Interviewer: The starting design is an 84-residue minibinder against the ATP synthase epsilon chain from Actinomycetota.

The target sequence is MATPFRVDVVSPDATVWSGDAEMVVANTPEGQLGIMANHEPLMATLRTGAVVVKGADGRTAVIGVNGGFLQVVDNRVTLLTDRAEISESDDRTVAAKLAETLEADEQEHAAESASSPGGGDAERE

The binder begins as SSSDRFELIDRLFDRLVEYLDDEEDDNPKPFLKYIKKRIKKLKKKVDKDDVDDEVDEFVDKIPNLDEEIREMFKVILRIYLKVR

In silico complex, binder last:
């Protein structure tokens, strides 16, 4: 039984997730970050992607976030995000949809950098 | 409620300002109080459509911030200004 720690995931309109957890996984510009109890103090911005929270009750929440901010201090994790979509681990349809959302976000980035062939001239008669 | 989210964000700003303090004698409380007062005024005035520009203008005028800390400040403030 792992030592739990407090987690709050907050958007402008709501507290998206709140409770005791055993682990949080998030993505920062510098890489993936896993947090367990008694983690050293940390502040970071977040990439768009999935945040995974393993609750102290054994349930796992997968939360899609569109960027944000993460703070770890005093055995508490606070996560701010502009927009969040939450899924529980026992709902495979929602988990698959969340994965599609992450892939769509990656595709938008790739499309922006890859090409704009119509950005020049549209000469098609 | 919105008051709980505001209080949580106030704590994040407190911690962020303490990160700026790399000297033992620095007293961040007057700076924090000034900044929070300015943020309260900004929240009353800002339009949702103008949040990004207003945040950039406000935070870019704060002296002596590292670029990394400045970016964190902007992220937190954008979310704070949208709390209802």
């Amino acid at each position: 039984m792992a030592t739990p720690f407090r987690v709050d995931v907050v958007s402008p309109d709501a507290t998206v997730w709140s409770g005791d957890a055993e682990m949080v996984v998030a993505n920062t510009p510098e890489g993936q970050l896993g947090i367990m109890a008694n983690h050293e103090p940390l502040m970071a911005t977040l990439r768009t992607g999935a945040v995974v929270v393993k609750g102290a009750d054994g349930r796992t929440a997968v939360i899609g976030v569109n960027g944000g901010f993460l703070q770890v201090v005093d055995n508490r994790v606070t996560l701010l995000t502009d927009r969040a979509e939450i899924s529980e681990s026992d709902d495979r349809t929602v988990a698959a949809k969340l994965a599609e959302t992450l892939e769509a976000d990656e595709q938008e980035h790739a499309a922006e950098s890859a090409s704009s062939p119509g950005g020049g001239d549209a000469e098609r008669e | 409620s919105s008051s709980d989210r505001f209080e949580l964000i106030d704590r994040l700003f407190d911690r962020l300002v303490e990160y700026l303090d790399d000297e033992e004698d620095d007293n961040p409380k007057p700076f924090l109080k000034y900044i929070k007062k300015r943020i309260k005024k900004l929240k009353k005035k800002v339009d949702k459509d103008d949040v990004d520009d207003e945040v950039d203008e406000f935070v870019d005028k704060i002296p002596n911030l590292d670029e990394e800390i400045r970016e964190m400040f902007k992220v937190i403030l954008r979310i704070y200004l949208k709390v209802r």

How does it sit?

Designer: Helices 1 and 4 lie across the target's strands, covering its Val10, Met43, Phe69 and Leu80 and reaching the loop at Pro12. All structures here are computed, and each effect reflects a model's assessment of the interface rather than a measurement.

Interviewer: Taking this design as the reference, what about R15N? Binder Arg15, in helix 1, lies against target Gln71 and Val73.

Designer: Predicted binding is stronger, so this variant becomes the reference. Asparagine keeps both neighbors and hydrogen-bonds to Gln71, as does the binder's backbone at Leu12. The short amide probably suits that polar partner.

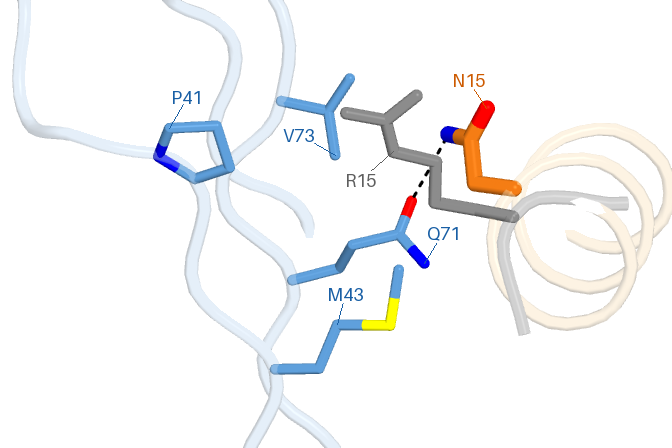
R15N near target Gln71 and Val73, with the old side chain gray, the new one orange and target residues blue. Dashes in these pictures mark polar contacts in a single prediction; the discussion ignores those that don't recur across predictions.

Interviewer: And I9V, where helix 1 meets target Leu80?

Designer: It underperforms in silico. Valine still reaches Leu80, but contacts fade near the binder's C-terminus, including Arg84's salt bridge to target Asp13. Losing a carbon may subtly shift the seating.

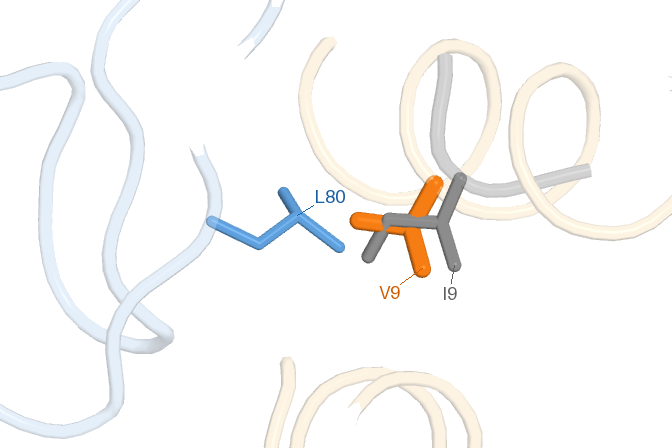
I9V beside target Leu80, with the old binder overlaid on the new pose.

Interviewer: Take R5N/N15L. Arg5 in helix 1 touches target Val10 and Ala14 and hydrogen-bonds to Pro12's backbone, while Asn15 bonds to Gln71.

Designer: Predicted binding is far weaker, and the model cannot place the binder reliably. Disturbing two polar anchors may be responsible, but their shares are unclear.

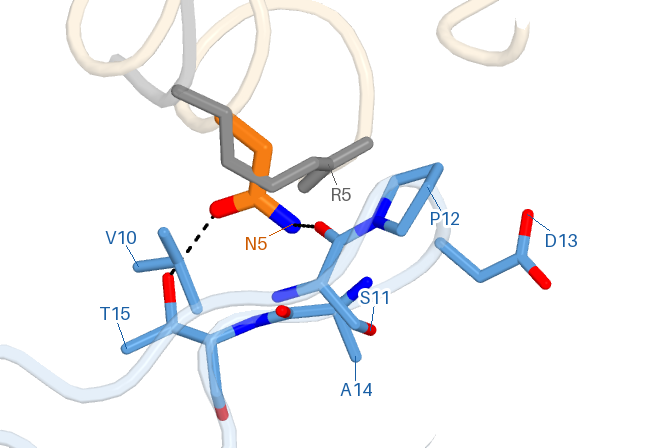
R5N beside target residues Val10 through Thr15.

Interviewer: What about L8I/L12A in helix 1? Leu8 touches target Asp8 and Thr78, and Leu12 contacts Phe69, Gln71, Thr78 and Leu80.

Designer: The pair is predicted to be advantageous and joins the reference. Ile8 trades Thr78 for target Val10, which binder Ile9 now reaches too. Ala12 keeps only the backbone bond to Gln71. Less bulk may let the helix settle better, though neither mutation is isolated.

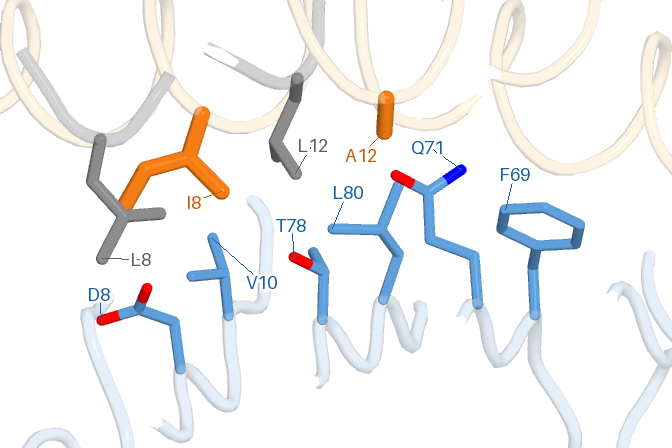
L8I/L12A with target Asp8, Val10, Phe69, Gln71, Thr78 and Leu80.

Interviewer: Consider R5Y/I9L/R11Q. Arg5 grips the target's Pro12 loop, Ile9 spans Val10 and Leu80, and Arg11 sits near the like-charged Arg76.

Designer: This is predicted to destabilize the complex severely. Tyr5 bonds to the target backbone at Ser11 instead and loses Asp13 and Ala14. Leu9 loses Val10, and Gln11 has no lasting partner. Those losses apparently outweigh any relief from repulsion.

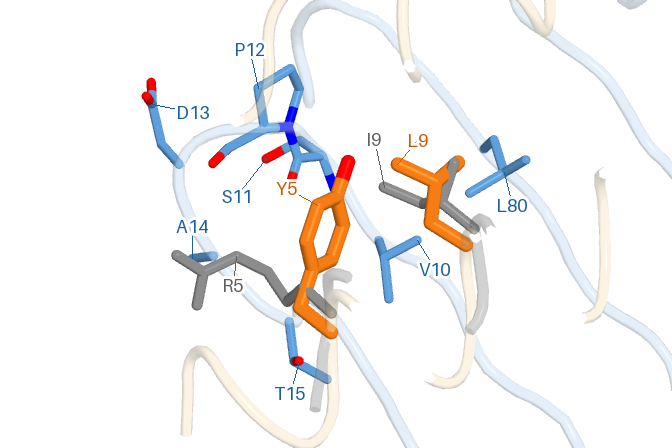
R5Y/I9L with target Val10 through Thr15 and Leu80.

Interviewer: And I8N/I76L? Ile8 meets target Asp8 and Val10, while Ile76, in helix 4, rests on Phe69 and Leu80.

Designer: Predicted binding is weaker. Both positions keep their partners, but binder Leu16 loses target Met43. A polar amide may suit Val10 poorly, or leucine's different branching may alter the fit.

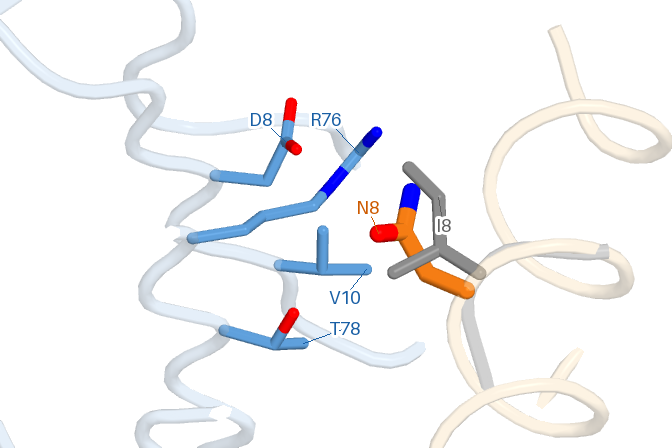
I8N among target Asp8, Val10, Arg76 and Thr78.

Interviewer: How does I76F/V83Q fare? Besides Ile76 on that same patch, it involves Val83, just past helix 4 and touching target Pro12.

Designer: It is predicted to be tolerated, leaving the reference unchanged. Phe76 retains Phe69 and Leu80, while Gln83 only grazes Pro12. The hydrophobic patch seems able to accommodate a ring.

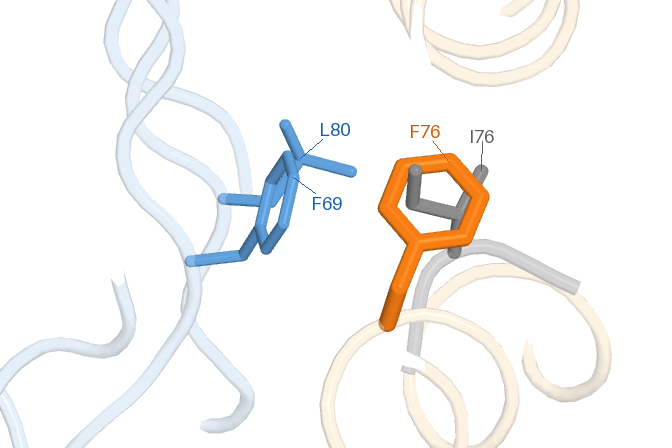
I76F against target Phe69 and Leu80.

Interviewer: What about V83Y alone, at that Pro12 contact?

Designer: It underperforms badly in silico. Tyrosine still touches Pro12, so the contacts don't explain the drop. Since glutamine passed, a large rigid ring may be awkward here.

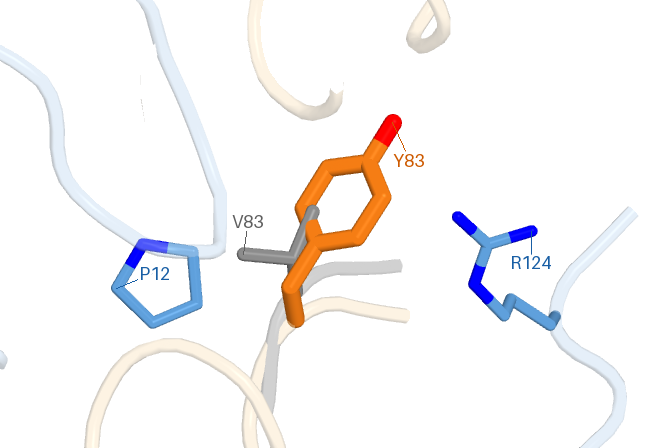
V83Y with target Pro12 and Arg124, the old binder overlaid on the new pose.

Interviewer: Take R5N/K82W. Arg5 holds the target's Pro12 loop, and Lys82 in helix 4 touches Pro12 and forms a salt bridge with target Asp82.

Designer: The prediction is much weaker binding. Asn5 hydrogen-bonds to target Ser11, Ala14 and Thr15 but leaves Pro12. Trp82 keeps Pro12 without the salt bridge, although binder Arg78 picks up Asp82. New hydrogen bonds apparently cannot replace what the long, positive side chains supplied.

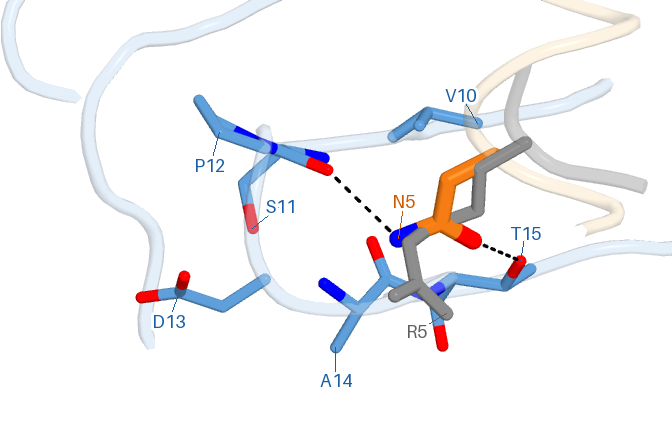
R5N alongside the target stretch from Val10 to Thr15.

Interviewer: And R5W/N15Y/I79Q? Arg5 bonds to the target's Pro12 backbone and Asn15 to Gln71, while Ile79 in helix 4 contacts Pro12, Leu80 and Thr81.

Designer: That is predicted to be severely damaging, with no trustworthy docking arrangement. Two bulky rings and a polar group at a hydrophobic contact are all plausible causes.

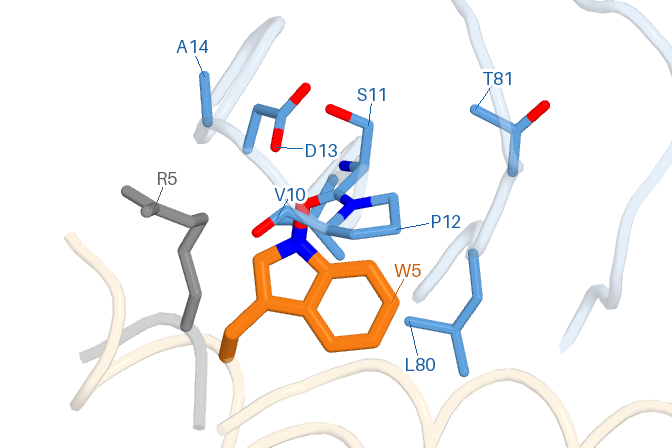
R5W with target Val10 through Ala14, Leu80 and Thr81.

Interviewer: Consider Y19W/I79V/K82R. Tyr19 in helix 1 rests on target Met43, Ile79 on Pro12, Leu80 and Thr81, and Lys82 pairs with Asp82.

Designer: This variant outperforms the reference in silico and replaces it. Trp19 reaches target Pro41 as well as Met43, Val79 keeps Pro12 and Thr81, and Arg82 preserves the salt bridge. Binder Glu71 and Met72 also gain target Thr45. Each mutation retains its chemical character, so together they probably refine the fit.

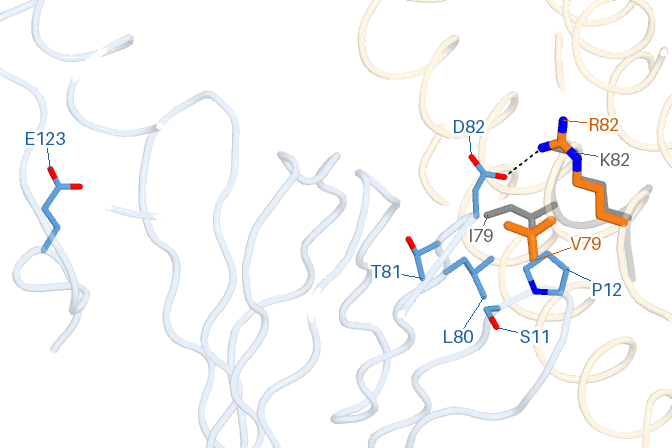
I79V/K82R near target Pro12, Leu80, Thr81 and Asp82.

Interviewer: What about M72L/V79A in helix 4? Met72 covers target Met43, Ala44, Thr45 and Phe69, and Val79 meets Pro12 and Thr81.

Designer: Predicted binding weakens sharply. Leu72 keeps the same partners, but Ala79 scarcely reaches Pro12, and binder Ile9 loses target Leu80. Alanine may be too small, though methionine's flexibility could matter too.

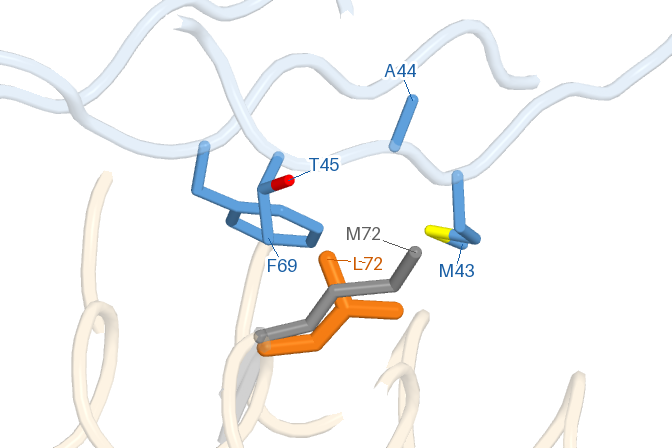
M72L with target Met43, Ala44, Thr45 and Phe69, the old binder overlaid on the new pose.

Interviewer: And P28A/V83I? Pro28 in helix 2 has no steady partner, and Val83 now only brushes target Pro12.

Designer: The predicted effect is neutral, so the reference stays. Ala28 remains off the interface, and Ile83 meets Pro12 more fully, which seems to add little.

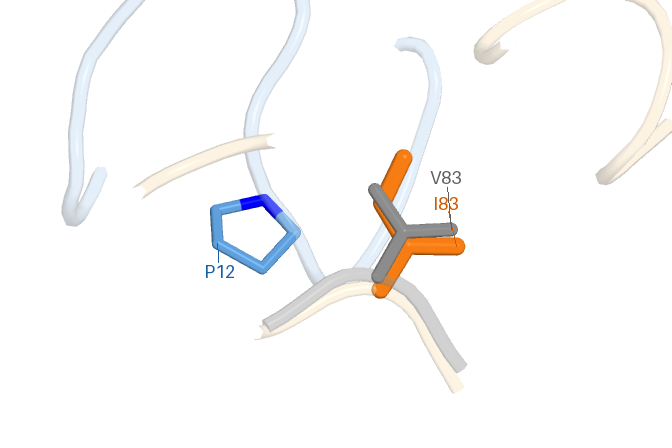
V83I beside target Pro12.

Interviewer: Take R5F/A12L. Arg5 bonds to the target backbone at Pro12 and Asp13, and Ala12's backbone bonds to Gln71.

Designer: It is predicted to destabilize the complex greatly. Leu12 regains target Phe69, Thr78 and Leu80. Phe5 touches Val10, Ser11, Pro12 and Leu80 but loses both hydrogen bonds. Extra hydrophobic contact apparently cannot compensate, and leucine may add crowding.

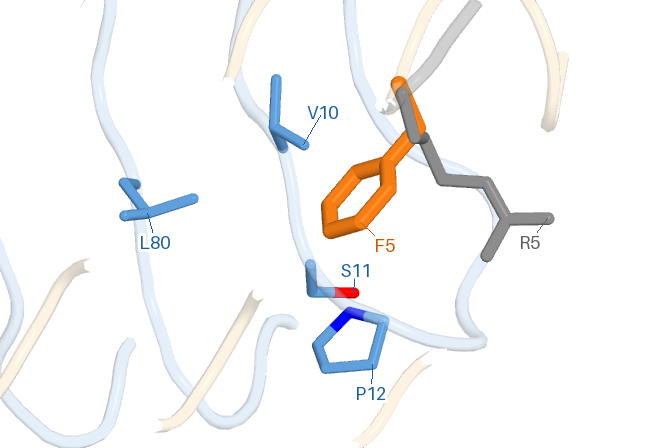
R5F with target Val10, Ser11, Pro12 and Leu80, the old binder overlaid on the new pose.

Interviewer: How about K44G/V75I? Lys44 sits in a binder loop without a steady target contact, while Val75 in helix 4 touches target Gly68, Phe69 and Leu80.

Designer: Predicted binding is stronger, and both enter the reference. Ile75 keeps Gly68 and Phe69, Gly44 stays off the interface, and binder Glu68 no longer sits near the like-charged target Glu30. Isoleucine may fill the space over Gly68 better, but the contacts offer no clear explanation.

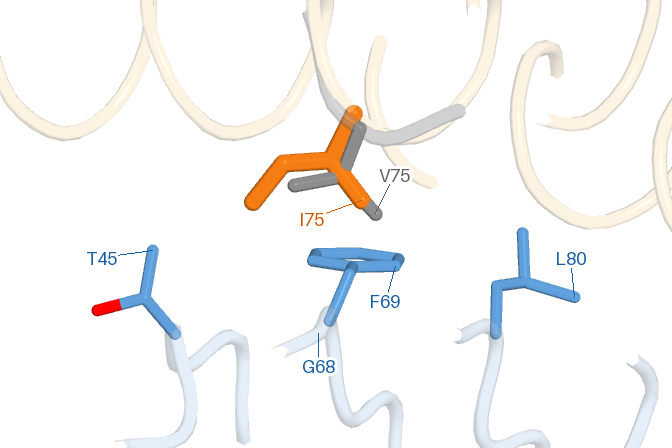
V75I with target Thr45, Gly68, Phe69 and Leu80.

Interviewer: And R5K/N15W/V79N? Arg5 bonds to the target's Pro12 backbone, Asn15 bonds to Gln71, and Val79 touches Pro12 and Thr81.

Designer: It underperforms in silico. Lys5 still bonds to the loop, and Asn79 bonds to Thr81's backbone. Trp15 reaches target Arg76 but loses the Gln71 hydrogen bond, and binder Ile9 loses Val10. Those losses, or added polarity beside Pro12, may be the cost.

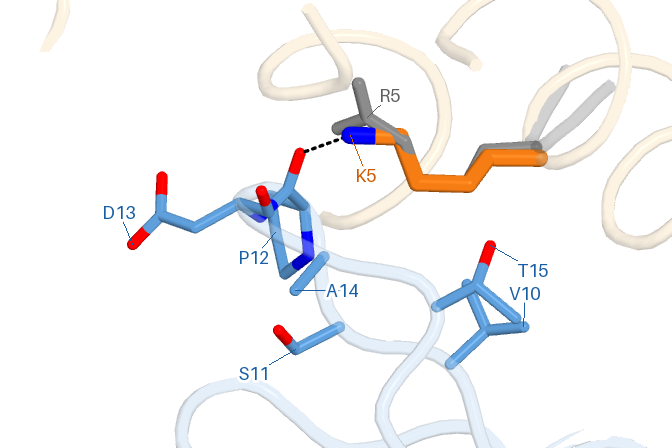
R5K beside target Val10 through Thr15.

Interviewer: What about R11E, where binder Arg11 in helix 1 sits near target Arg76?

Designer: Predicted binding is essentially unchanged, and the reference stands. Glutamate hardly reaches Arg76, suggesting this charge pairing matters little.

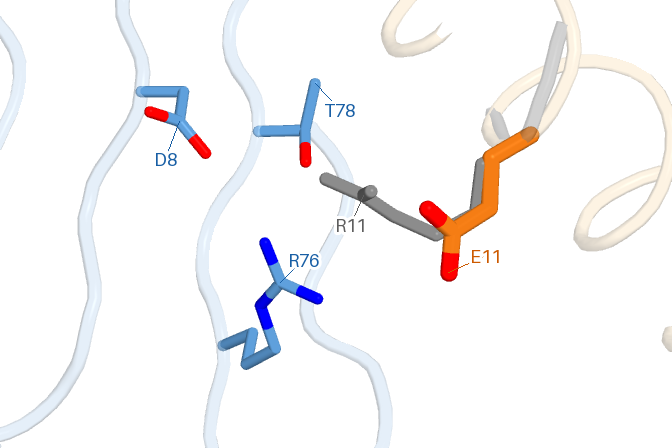
R11E near target Asp8, Arg76 and Thr78.

Interviewer: Which design comes out best overall?

Designer: The one carrying L8I/L12A/R15N/Y19W/K44G/V75I/I79V/K82R. It has a confidently modelled interface and far stronger predicted binding than the start.

Its sequence is SSSDRFEIIDRAFDNLVEWLDDEEDDNPKPFLKYIKKRIKKLKGKVDKDDVDDEVDEFVDKIPNLDEEIREMFKIILRVYLRVR

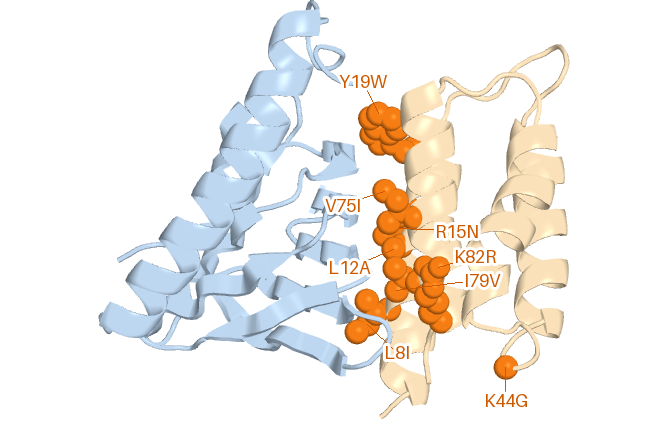
The whole final complex, with the target pale blue, the binder pale orange and side chains that differ from the start as orange spheres.

Interviewer: So what does this target want from a binder?

Designer: The predictions favor a hydrophobic center with polar anchors around it. In helix 1, Ile8 and Ile9 cover target Val10, Ile9 also meets Leu80, and Leu16 and Trp19 cover Met43, with a small residue at binder position 12. In helix 4, Met72, Ile75 and Ile76 surround target Phe69, and Val79 meets Pro12.

The favored anchors are binder Arg5 on the Pro12 loop's backbone, Asn15 on Gln71, and a positive residue at 82 facing the target's Asp82. Every variant replacing Arg5 or Asn15 fares worse, though always alongside other mutations. Binder position 11 looks permissive. The predictions argue against valine at 9 and tyrosine at 83 and, less directly, against rings at 5 or 15 and tiny or polar residues at 79.